# Sequence changes in a minibinder against a rotifer dehydrogenase domain

The target was a D-isomer specific 2-hydroxyacid dehydrogenase NAD-binding domain-containing protein from Rotaria sp. Silwood2, possibly represented here by a single domain. Its site combined a strand edge with a largely hydrophobic surface between helices. All structures and outcomes below were predicted by computation, and none was tested experimentally.

Target sequence: MSDSTIGIVGLGRIGLAIARRLQSMAIKKILYSGTRKKQFDSDEDKQLFSFVPFDQLLEESDFVIISCSLNSQTKNMFDSCAFKKMKKDAILINVSRGEIVDQDALYDALTTGKIAAAGNSNI

Starting binder, 88 residues: LKRRFELLARVGGGLARFVVTRDGDVISITVEQDGREYTKEIPADDIEEDAAEIEAYIKRFVPAEDRVHVIQDDDGNVLAVVIVRPRQ

Computed backbone of the complex, before any changes:
Amino acid sequence: MSDSTIGIVGLGRIGLAIARRLQSMAIKKILYSGTRKKQFDSDEDKQLFSFVPFDQLLEESDFVIISCSLNSQTKNMFDSCAFKKMKKDAILINVSRGEIVDQDALYDALTTGKIAAAGNSNI
Amino acid sequence: LKRRFELLARVGGGLARFVVTRDGDVISITVEQDGREYTKEIPADDIEEDAAEIEAYIKRFVPAEDRVHVIQDDDGNVLAVVIVRPRQ
């Protein structure tokens, strides 16, 4: 846990809340991606959060949290290609719309061991 | 309204489904593994105690080295359940 990386796709309120609770479990690094870099007020947050391209987020993250909005750019954003770039032991948590993930590609990724787990909530 | 978190995870070489719901004062934990379904209900009481009970039940269905973490909001709603294998 202490050297785990969290990646947040679309730095939203619920995704941030999950990431901060995971951070209290000795996670030191949070990556995020999206359309623009977020401005942080505290030096602690500036050191904790890194704005990175989507592909880098997928390659480096042990936990990937989807909290972006659904639109034409994010529909099926998590497809077979995305799962191939993710870490084998990665855990995907979708707290946004289901259509951001290609469900057939997700099931294939789980059953063939490309990623370890996927979760979703109706908060 | 019911609060629901669902996790589909590879444990022990197969795929298992873990569902945690909260409906008022009742928390239900459902595990679907190897074609079998297991359910436990607990009263929603103390947030930290509830998390520990959920973690303990789910841990029965994962390898001994795996850790189970329940992530809750301030009202005790389950935001996520994660299963983590300790790194070597």
């Amino acid at each position: 846990m202490s050297d785990s990386t969290i990646g947040i796709v679309g730095l939203g309120r619920i995704g941030l809340a999950i990431a901060r609770r995971l951070q209290s479990m000795a996670i030191k690094k949070i990556l995020y991606s999206g359309t623009r870099k977020k401005q942080f007020d505290s030096d602690e947050d500036k050191q904790l959060f890194s704005f990175v391209p989507f592909d880098q987020l997928l390659e480096e993250s042990d936990f990937v949290i989807i909290s972006c909005s659904l639109n034409s750019q994010t529909k099926n954003m998590f497809d077979s290609c995305a799962f191939k770039k993710m870490k084998k032991d990665a855990i995907l948590i979708n707290v946004s719309r289901g259509e951001i993930v290609d469900q057939d590609a997700l099931y294939d990724a789980l059953t063939t061991g490309k990623i370890a787990a996927a979760g979703n909530s109706n908060i | 309204l019911k609060r629901r978190f669902e996790l589909l995870a590879r444990v022990g070489g197969g795929l298992a489904r873990f569902v945690v719901t909260r409906d008022g004062d009742v928390i239900s934990i459902t595990v679907e593994q190897d074609g079998r379904e297991y359910t436990k209900e607990i009263p929603a009481d103390d947030i930290e105690e509830d998390a520990a009970e959920i973690e303990a039940y789910i841990k029965r269905f994962v390898p001994a080295e795996d850790r189970v973490h329940v992530i809750q909001d301030d009202d005790g709603n389950v935001l996520a359940v994660v299963i983590v294998r300790p790194r070597q």

In the starting model, the binder's first strand paired with the target backbone between Ala116 and Asn122. Its fifth and sixth strands covered target Ile18, Leu22, Met25, Phe63 and Ile93, while loop residues formed salt bridges with target Arg21 and Asp62. Each candidate was made by mutating the running best, initially this starting binder.

## 1. Candidate R10M+L15E+V84A

When R10M+L15E+V84A was applied, predicted binding went down sharply, and the binder could not be placed reliably. Its Arg10 had hydrogen-bonded to the backbone of target Leu110 and Thr111, which a methionine side chain cannot do. Glu15 put charge where leucine had met target Tyr107 and Leu110, and Ala84 shortened a side chain touching target Met1 and Phe63. Any of these could have contributed.

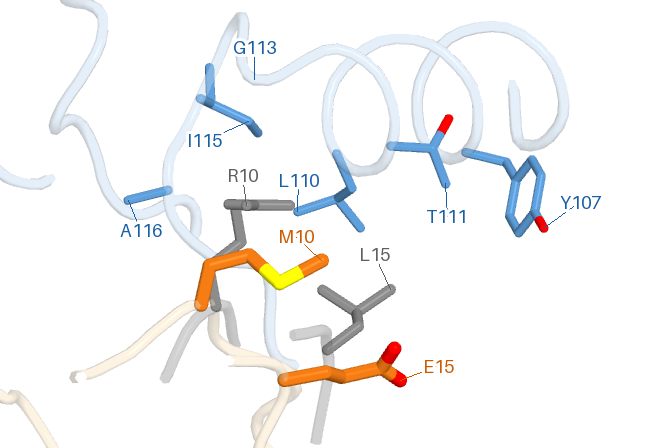
R10M and L15E near target Tyr107, Leu110 and Thr111, with old side chains gray, new ones orange and target residues blue. Only one of the repeated predictions is pictured each time, with dashes for its possible hydrogen bonds; the description keeps to bonds found in a majority of the models.

## 2. Candidate L15I+Q33Y+L79E

The L15I+Q33Y+L79E variant was compared with the running best, and its predicted binding was judged far worse. Binder Ile15 exchanged target Tyr107 for Thr111, and position 33 stayed off the interface. On the sixth strand, Glu79 lost leucine's contact with target Ile18 and only grazed Ile14, Val95 and Ser121. A carboxylate probably suited this mostly nonpolar patch poorly.

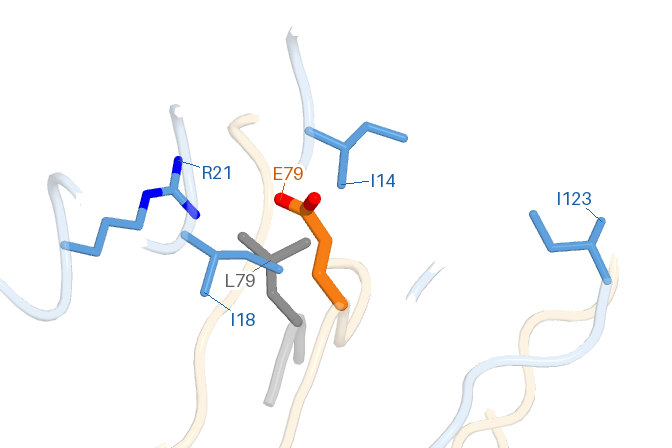
L79E with target Ile14, Ile18, Arg21 and Ile123.

## 3. Candidate F5R+I83F+V84A

Due to F5R+I83F+V84A, the modelled interaction was severely undermined, leaving no dependable complex. Binder Phe5 had lain across target Gly119, Asn120 and Ser121, where a flexible, charged arginine may have been a poor substitute for a flat ring. Binder Ile83 had only brushed target Ile91, and Val84 was again shortened, so the cause was not isolated.

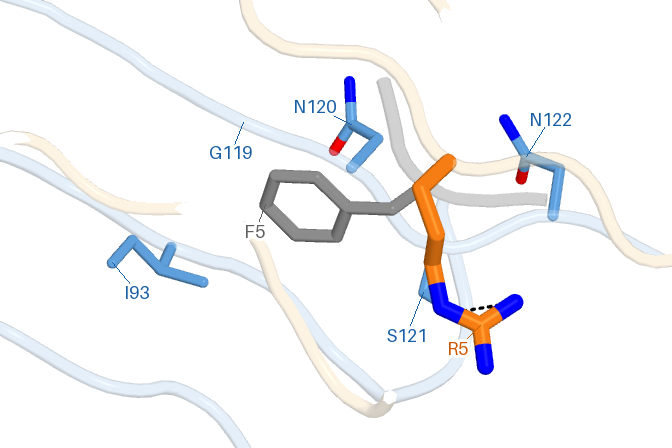
F5R beside target Ile93, Gly119, Asn120 and Ser121.

## 4. Candidate F5R+E6R+I71A

On this prediction, F5R+E6R+I71A would make binding much weaker. No trustworthy placement emerged. Besides losing the Phe5 ring, the binder reversed the charge at position 6, whose backbone had paired with target Asn120. It also lost most of Ile71, a fifth-strand side chain that had covered target Ile18, Arg21 and Leu22.

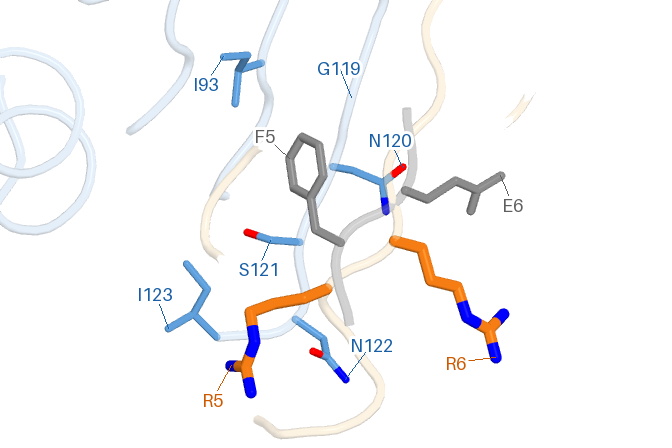
F5R and E6R near target Gly119 to Ile123, with the variant superimposed on the earlier design's pose.

## 5. Candidate A9G+R10K+L15V

With A9G+R10K+L15V applied, predicted binding fell steeply, and the binder's position became uncertain. Although chemically modest, the mutations clustered at one end of the interface. Glycine removed the methyl group touching target Ala117, lysine kept the charge but lacked arginine's branched hydrogen-bond donors, and valine offered less reach toward target Tyr107.

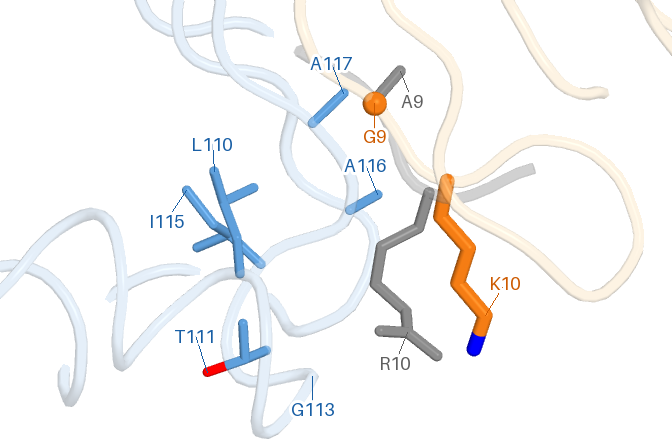
R10K and A9G with target Leu110, Thr111, Ala116 and Ala117.

## 6. Candidate L8F+R10P+L79P

The L8F+R10P+L79P variant was evaluated next, and its modelled binding was far worse, with no credible docked arrangement. Binder Leu8 had touched target Leu110, Arg10 had paired with Ala116, and Leu79 had met Ile18. Proline lacks a backbone hydrogen-bond donor and fits strands poorly, so either proline could have disrupted the sheet, whatever the effect of the larger Phe8.

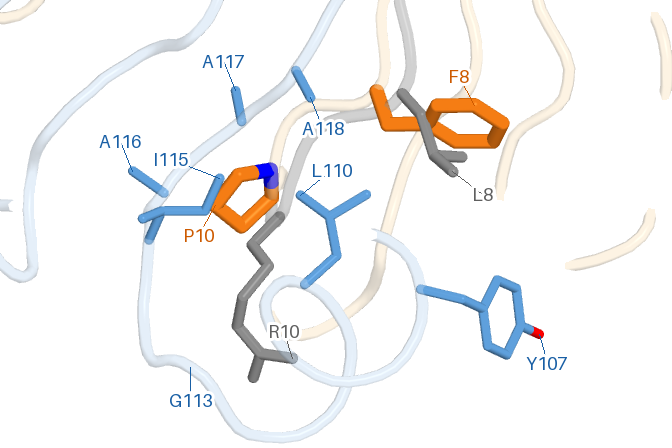
L8F and R10P near target Leu110, Ala116 and Ala118.

## 7. Candidate L79W+V82A+I83V

Owing to L79W+V82A+I83V, the predicted interaction was undermined. Binder Trp79 kept target Ile18 and also reached Ala17 and Ile123. Ala82 still touched target Phe63, and Val83, like isoleucine, only skimmed Ile91. The contacts did not clearly explain the decline, although alanine may have left the hydrophobic surface less well filled.

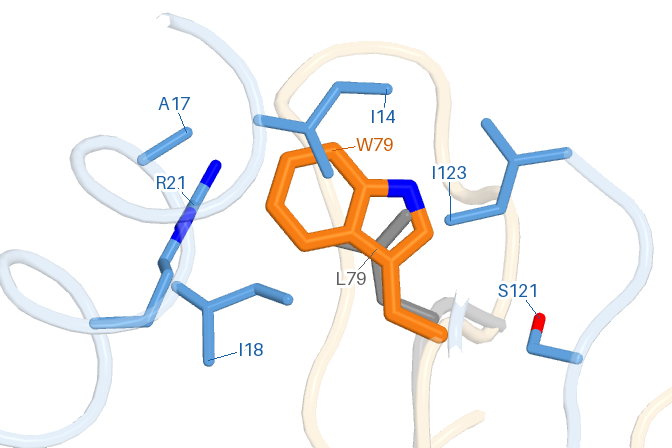
L79W with target Ala17, Ile18 and Ile123.

## 8. Candidate K2E+V82F+V84I

According to the prediction, K2E+V82F+V84I would make binding stronger, and this candidate became the running best. Binder Val82 had touched only target Phe63, whereas Phe82 reached Ile18, Leu22, Phe63, Ile91 and Ile93, apparently filling a hydrophobic hollow. Binder Glu2 gained a backbone hydrogen bond to target Asn122, while Ile84 gave up valine's contacts and merely grazed Met25. The ring was a plausible source of the gain, but was not tested alone.

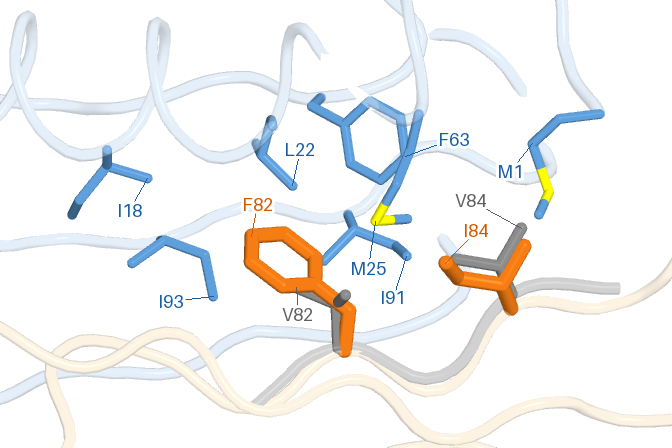
V82F and V84I among target Ile18, Leu22, Met25, Phe63, Ile91 and Ile93.

## 9. Candidate T30I+Q33K+A52L

When T30I+Q33K+A52L was introduced, predicted binding stayed about flat, and the mutations were not kept. These positions, in the binder's third strand and helix, had no lasting target contact before or after. Binder Ile84 settled against target Met25 without evident benefit.

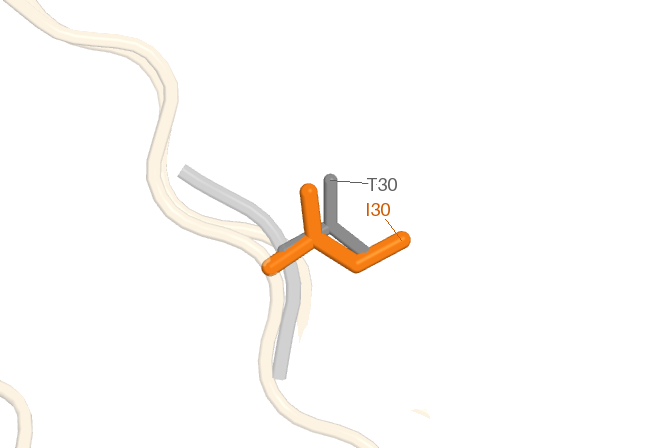
T30I, with no target residue close enough to be drawn.

## 10. Candidate R4E+L7F+A80F

The R4E+L7F+A80F variant was set against the running best, and its predicted binding was judged much poorer. Binder Phe7 extended from target Ala118 to Ile91, Ile93 and Ala117, while Phe80, replacing a marginal alanine contact, met Ile18, Ile93 and Val95. However, Glu4 kept only the backbone pairing with target Asn122, and the binder lost contacts from Glu2, Ala9 and Leu79. The new rings may have crowded a region already occupied by binder Phe82.

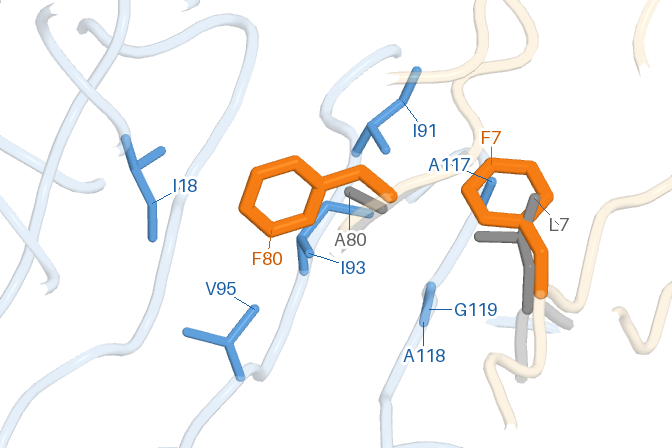
L7F and A80F around target Ile91, Ile93, Val95 and Ala118.

## 11. Candidate Q33K+Y57F+R60Q

Under Q33K+Y57F+R60Q, the modelled interaction was essentially undisturbed, and the running best was retained. Neither position 33 nor helix positions 57 and 60 engaged the target steadily in either form, consistent with their tolerance of change. Binder Ile84 again met target Met25.

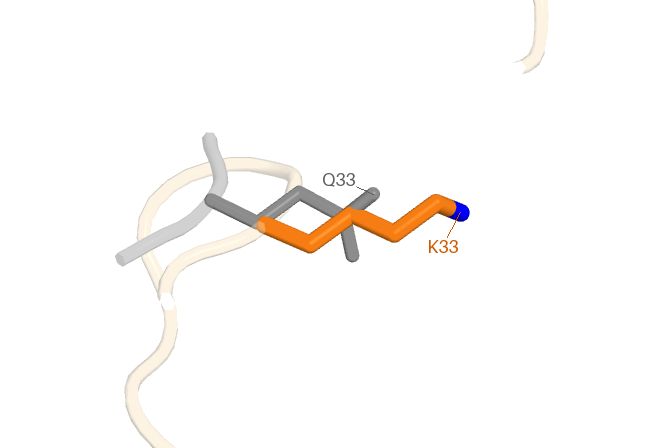
Q33K, with no target residue within drawing range.

## 12. Candidate L1P+D66W+H69I

On this prediction, L1P+D66W+H69I would strengthen binding, and all three mutations were carried forward. Only binder position 69 touched the target, where isoleucine replaced histidine against Met25, plausibly a better match for that nonpolar side chain. Elsewhere, binder Arg85 gained a salt bridge with target Asp89 and Ala9 loosened from Ala117. Indirect effects of loop residues Pro1 and Trp66 could not be excluded.

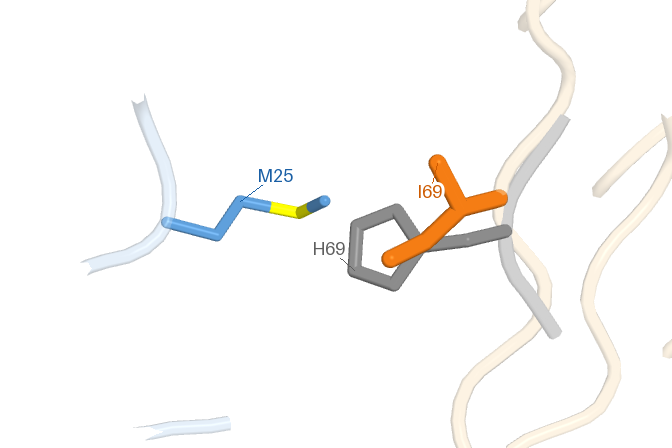
H69I beside target Met25.

## 13. Candidate L8F+R10N+L15Y

With L8F+R10N+L15Y in the binder, predicted binding went down substantially. Phe8 preserved leucine's contacts. Asn10 still paired with target Ala116 but, probably being too short, lost the bonds to Leu110 and Thr111 and the contact with Gly113. Binder Tyr15 traded nonpolar contact with target Tyr107 and Leu110 for a hydrogen bond to the Leu110 backbone. Binder Leu79 also left target Ile18, and Phe82 left Ile91.

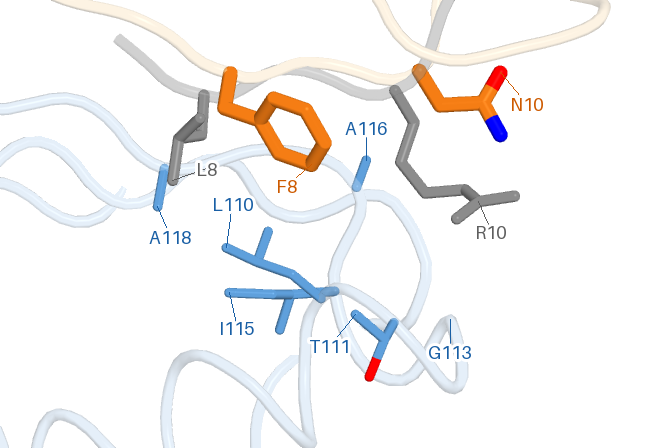
R10N and L8F with target Leu110, Thr111, Gly113 and Ala116.

## 14. Candidate E6R+I69R+R87K

The E6R+I69R+R87K variant was assessed, and its computed binding was judged worse. Binder Arg6 added a hydrogen bond to target Asn120, and Arg69 still touched Met25, though with a charged side chain. Binder Lys87 kept the salt bridge to target Asp62 and touched Asp3, but lost the Ser4 bond and lay near the target's own Lys87. Possible repulsion there, with contacts lost by binder Arg10, Leu15 and Ile71, may have outweighed the gains.

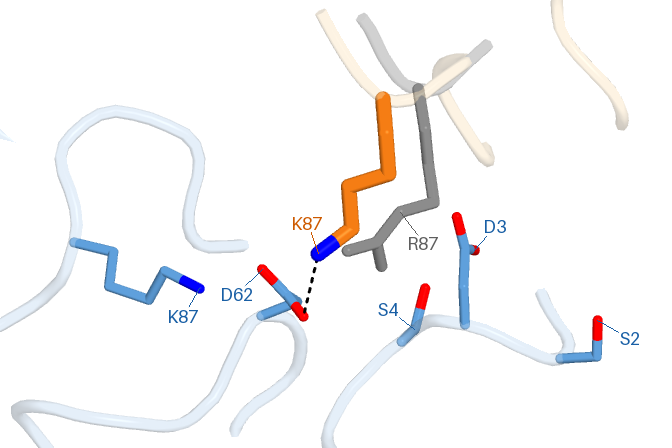
R87K near target Asp3, Ser4, Asp62 and Lys87.

## 15. Candidate E2P+L15I+F82V

Due to E2P+L15I+F82V, the predicted interaction was weakened. Binder Val82 retained target Phe63 and Ile93 but no longer reached Ile18, Leu22 or Ile91, supporting the case for a large ring here. The reversal was not isolated, since Pro2 lost the bond to target Asn122 and Ile15 again shifted from Tyr107 to Thr111.

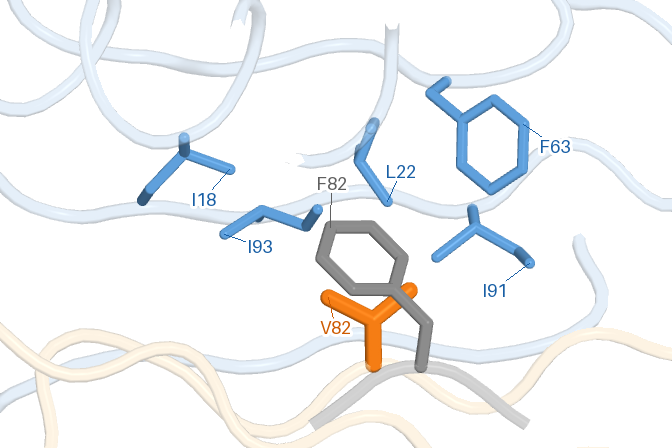
F82V with target Ile18, Leu22, Phe63, Ile91 and Ile93.

## 16. Candidate L7F+R10S+L79M

As modelled, L7F+R10S+L79M would make binding far weaker. Binder Phe7 again spread onto target Ile91, Ile93 and Ala117, and Met79 preserved the Ile18 contact. Ser10, however, lost all of arginine's hydrogen bonds and scarcely reached target Ala116. Binder Ile71 also left target Ile18, and Arg87 released Ser4. Broader hydrophobic contact evidently did not compensate, and may itself have displaced the binder.

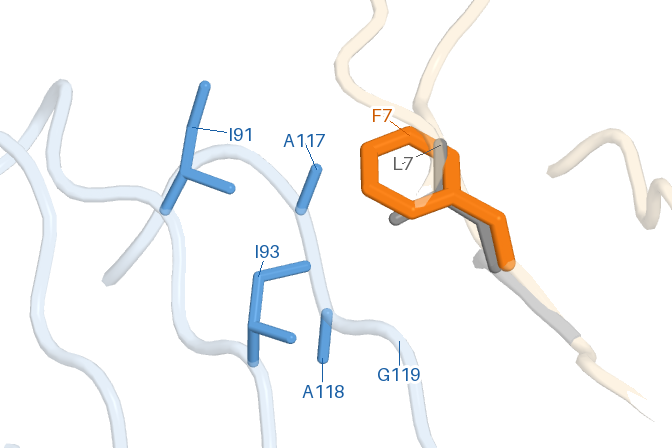
L7F against target Ile91, Ile93, Ala117 and Ala118.

## 17. Candidate F5I+A9K+L15N

When F5I+A9K+L15N was applied, predicted binding dropped heavily, and the complex could not be modelled with confidence. Isoleucine stayed nonpolar but lacked the flat face that binder Phe5 had presented to target Ile93 and Gly119 to Ser121. Lys9 added bulk and charge beside target Ala116 and Ala117, and Asn15 made the contact with Tyr107 and Leu110 polar.

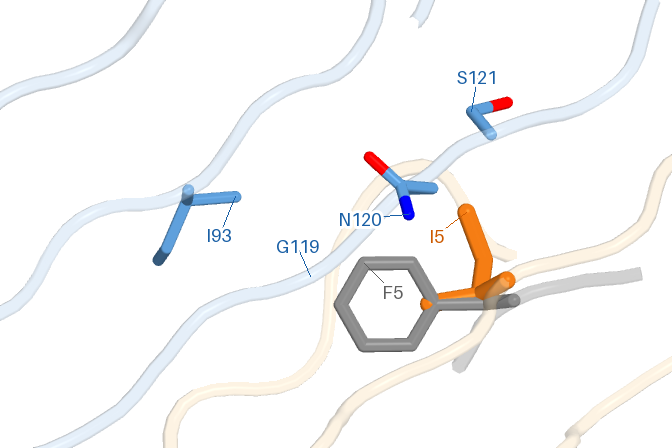
F5I with target Ile93, Gly119, Asn120 and Ser121.

## 18. Candidate E6N+E55R+R85K

The E6N+E55R+R85K variant was compared with the running best. Its predicted binding was judged better, and it took over that role. Binder Asn6 kept the backbone pairing with target Asn120, helix position 55 remained off the interface, and Lys85 lost the salt bridge to target Asp89. These contacts did not explain the gain, though they suggested that the bridge was dispensable.

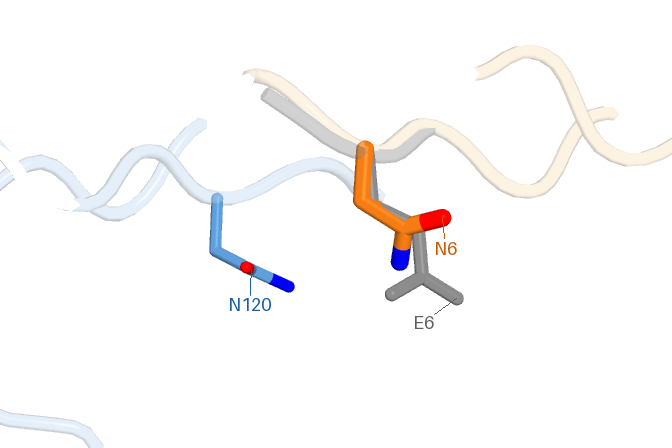
E6N beside target Asn120.

## 19. Candidate F5Q+N6Q+D74L

Through F5Q+N6Q+D74L, the modelled interaction was greatly undermined, and no reliable binding position remained. Gln5 replaced the binder's ring with a polar amide, Gln6 lengthened the residue paired with target Asn120, and Leu74 removed the charge that had bridged to target Arg21. Every replacement of Phe5 had thus accompanied an uncertain complex, although always alongside other mutations.

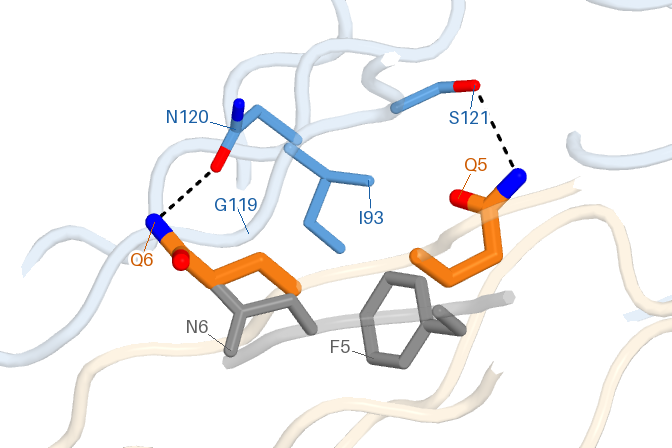
F5Q and N6Q near target Ile93, Gly119, Asn120 and Ser121.

## The final design and the target's preferences

Candidate 18 was the overall best, combining K2E+V82F+V84I, L1P+D66W+H69I and E6N+E55R+R85K. Its predicted binding was far better than that of the starting binder, and its interface was modelled with confidence.

Final sequence: PERRFNLLARVGGGLARFVVTRDGDVISITVEQDGREYTKEIPADDIEEDAAEIRAYIKRFVPAEWRVIVIQDDDGNVLAVFIIKPRQ

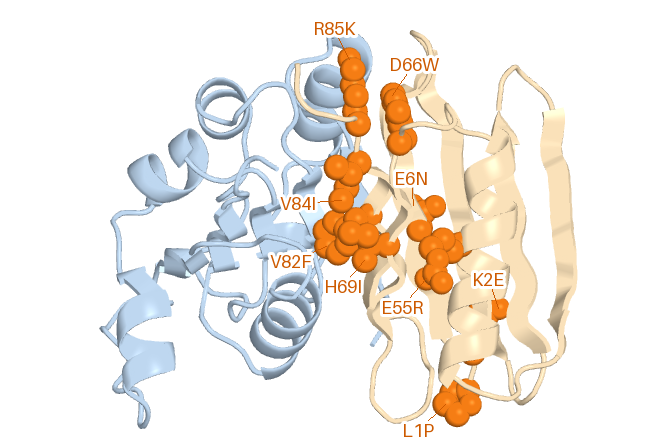
The final complex, with the target pale blue, the binder pale orange and side chains that differ from the start as orange spheres.

The predictions favored a binder strand paired with target Ala116, Ala118, Asn120 and Asn122. Along it, they favored phenylalanine at position 5, lying over target Gly119 to Ser121, and arginine at 10, bonding to the backbone of Leu110 and Thr111. Nearby, binder Leu15 covered target Tyr107 and Leu110.

On the hydrophobic face, the preferred binder had a large ring at 82, between target Ile18, Leu22, Phe63, Ile91 and Ile93, surrounded by aliphatic side chains at 69, 71, 79 and 84. At the rim, binder Asp74 and Arg87 complemented target Arg21 and Asp62.

Since mutations always came in groups, these preferences remained inferences. The predictions argued against replacing binder Phe5, Arg10 or Leu15, even conservatively, against prolines in the contacting strands or charges on the nonpolar patches, and against extra rings at 7 or 80, where broader contact accompanied weaker modelled binding.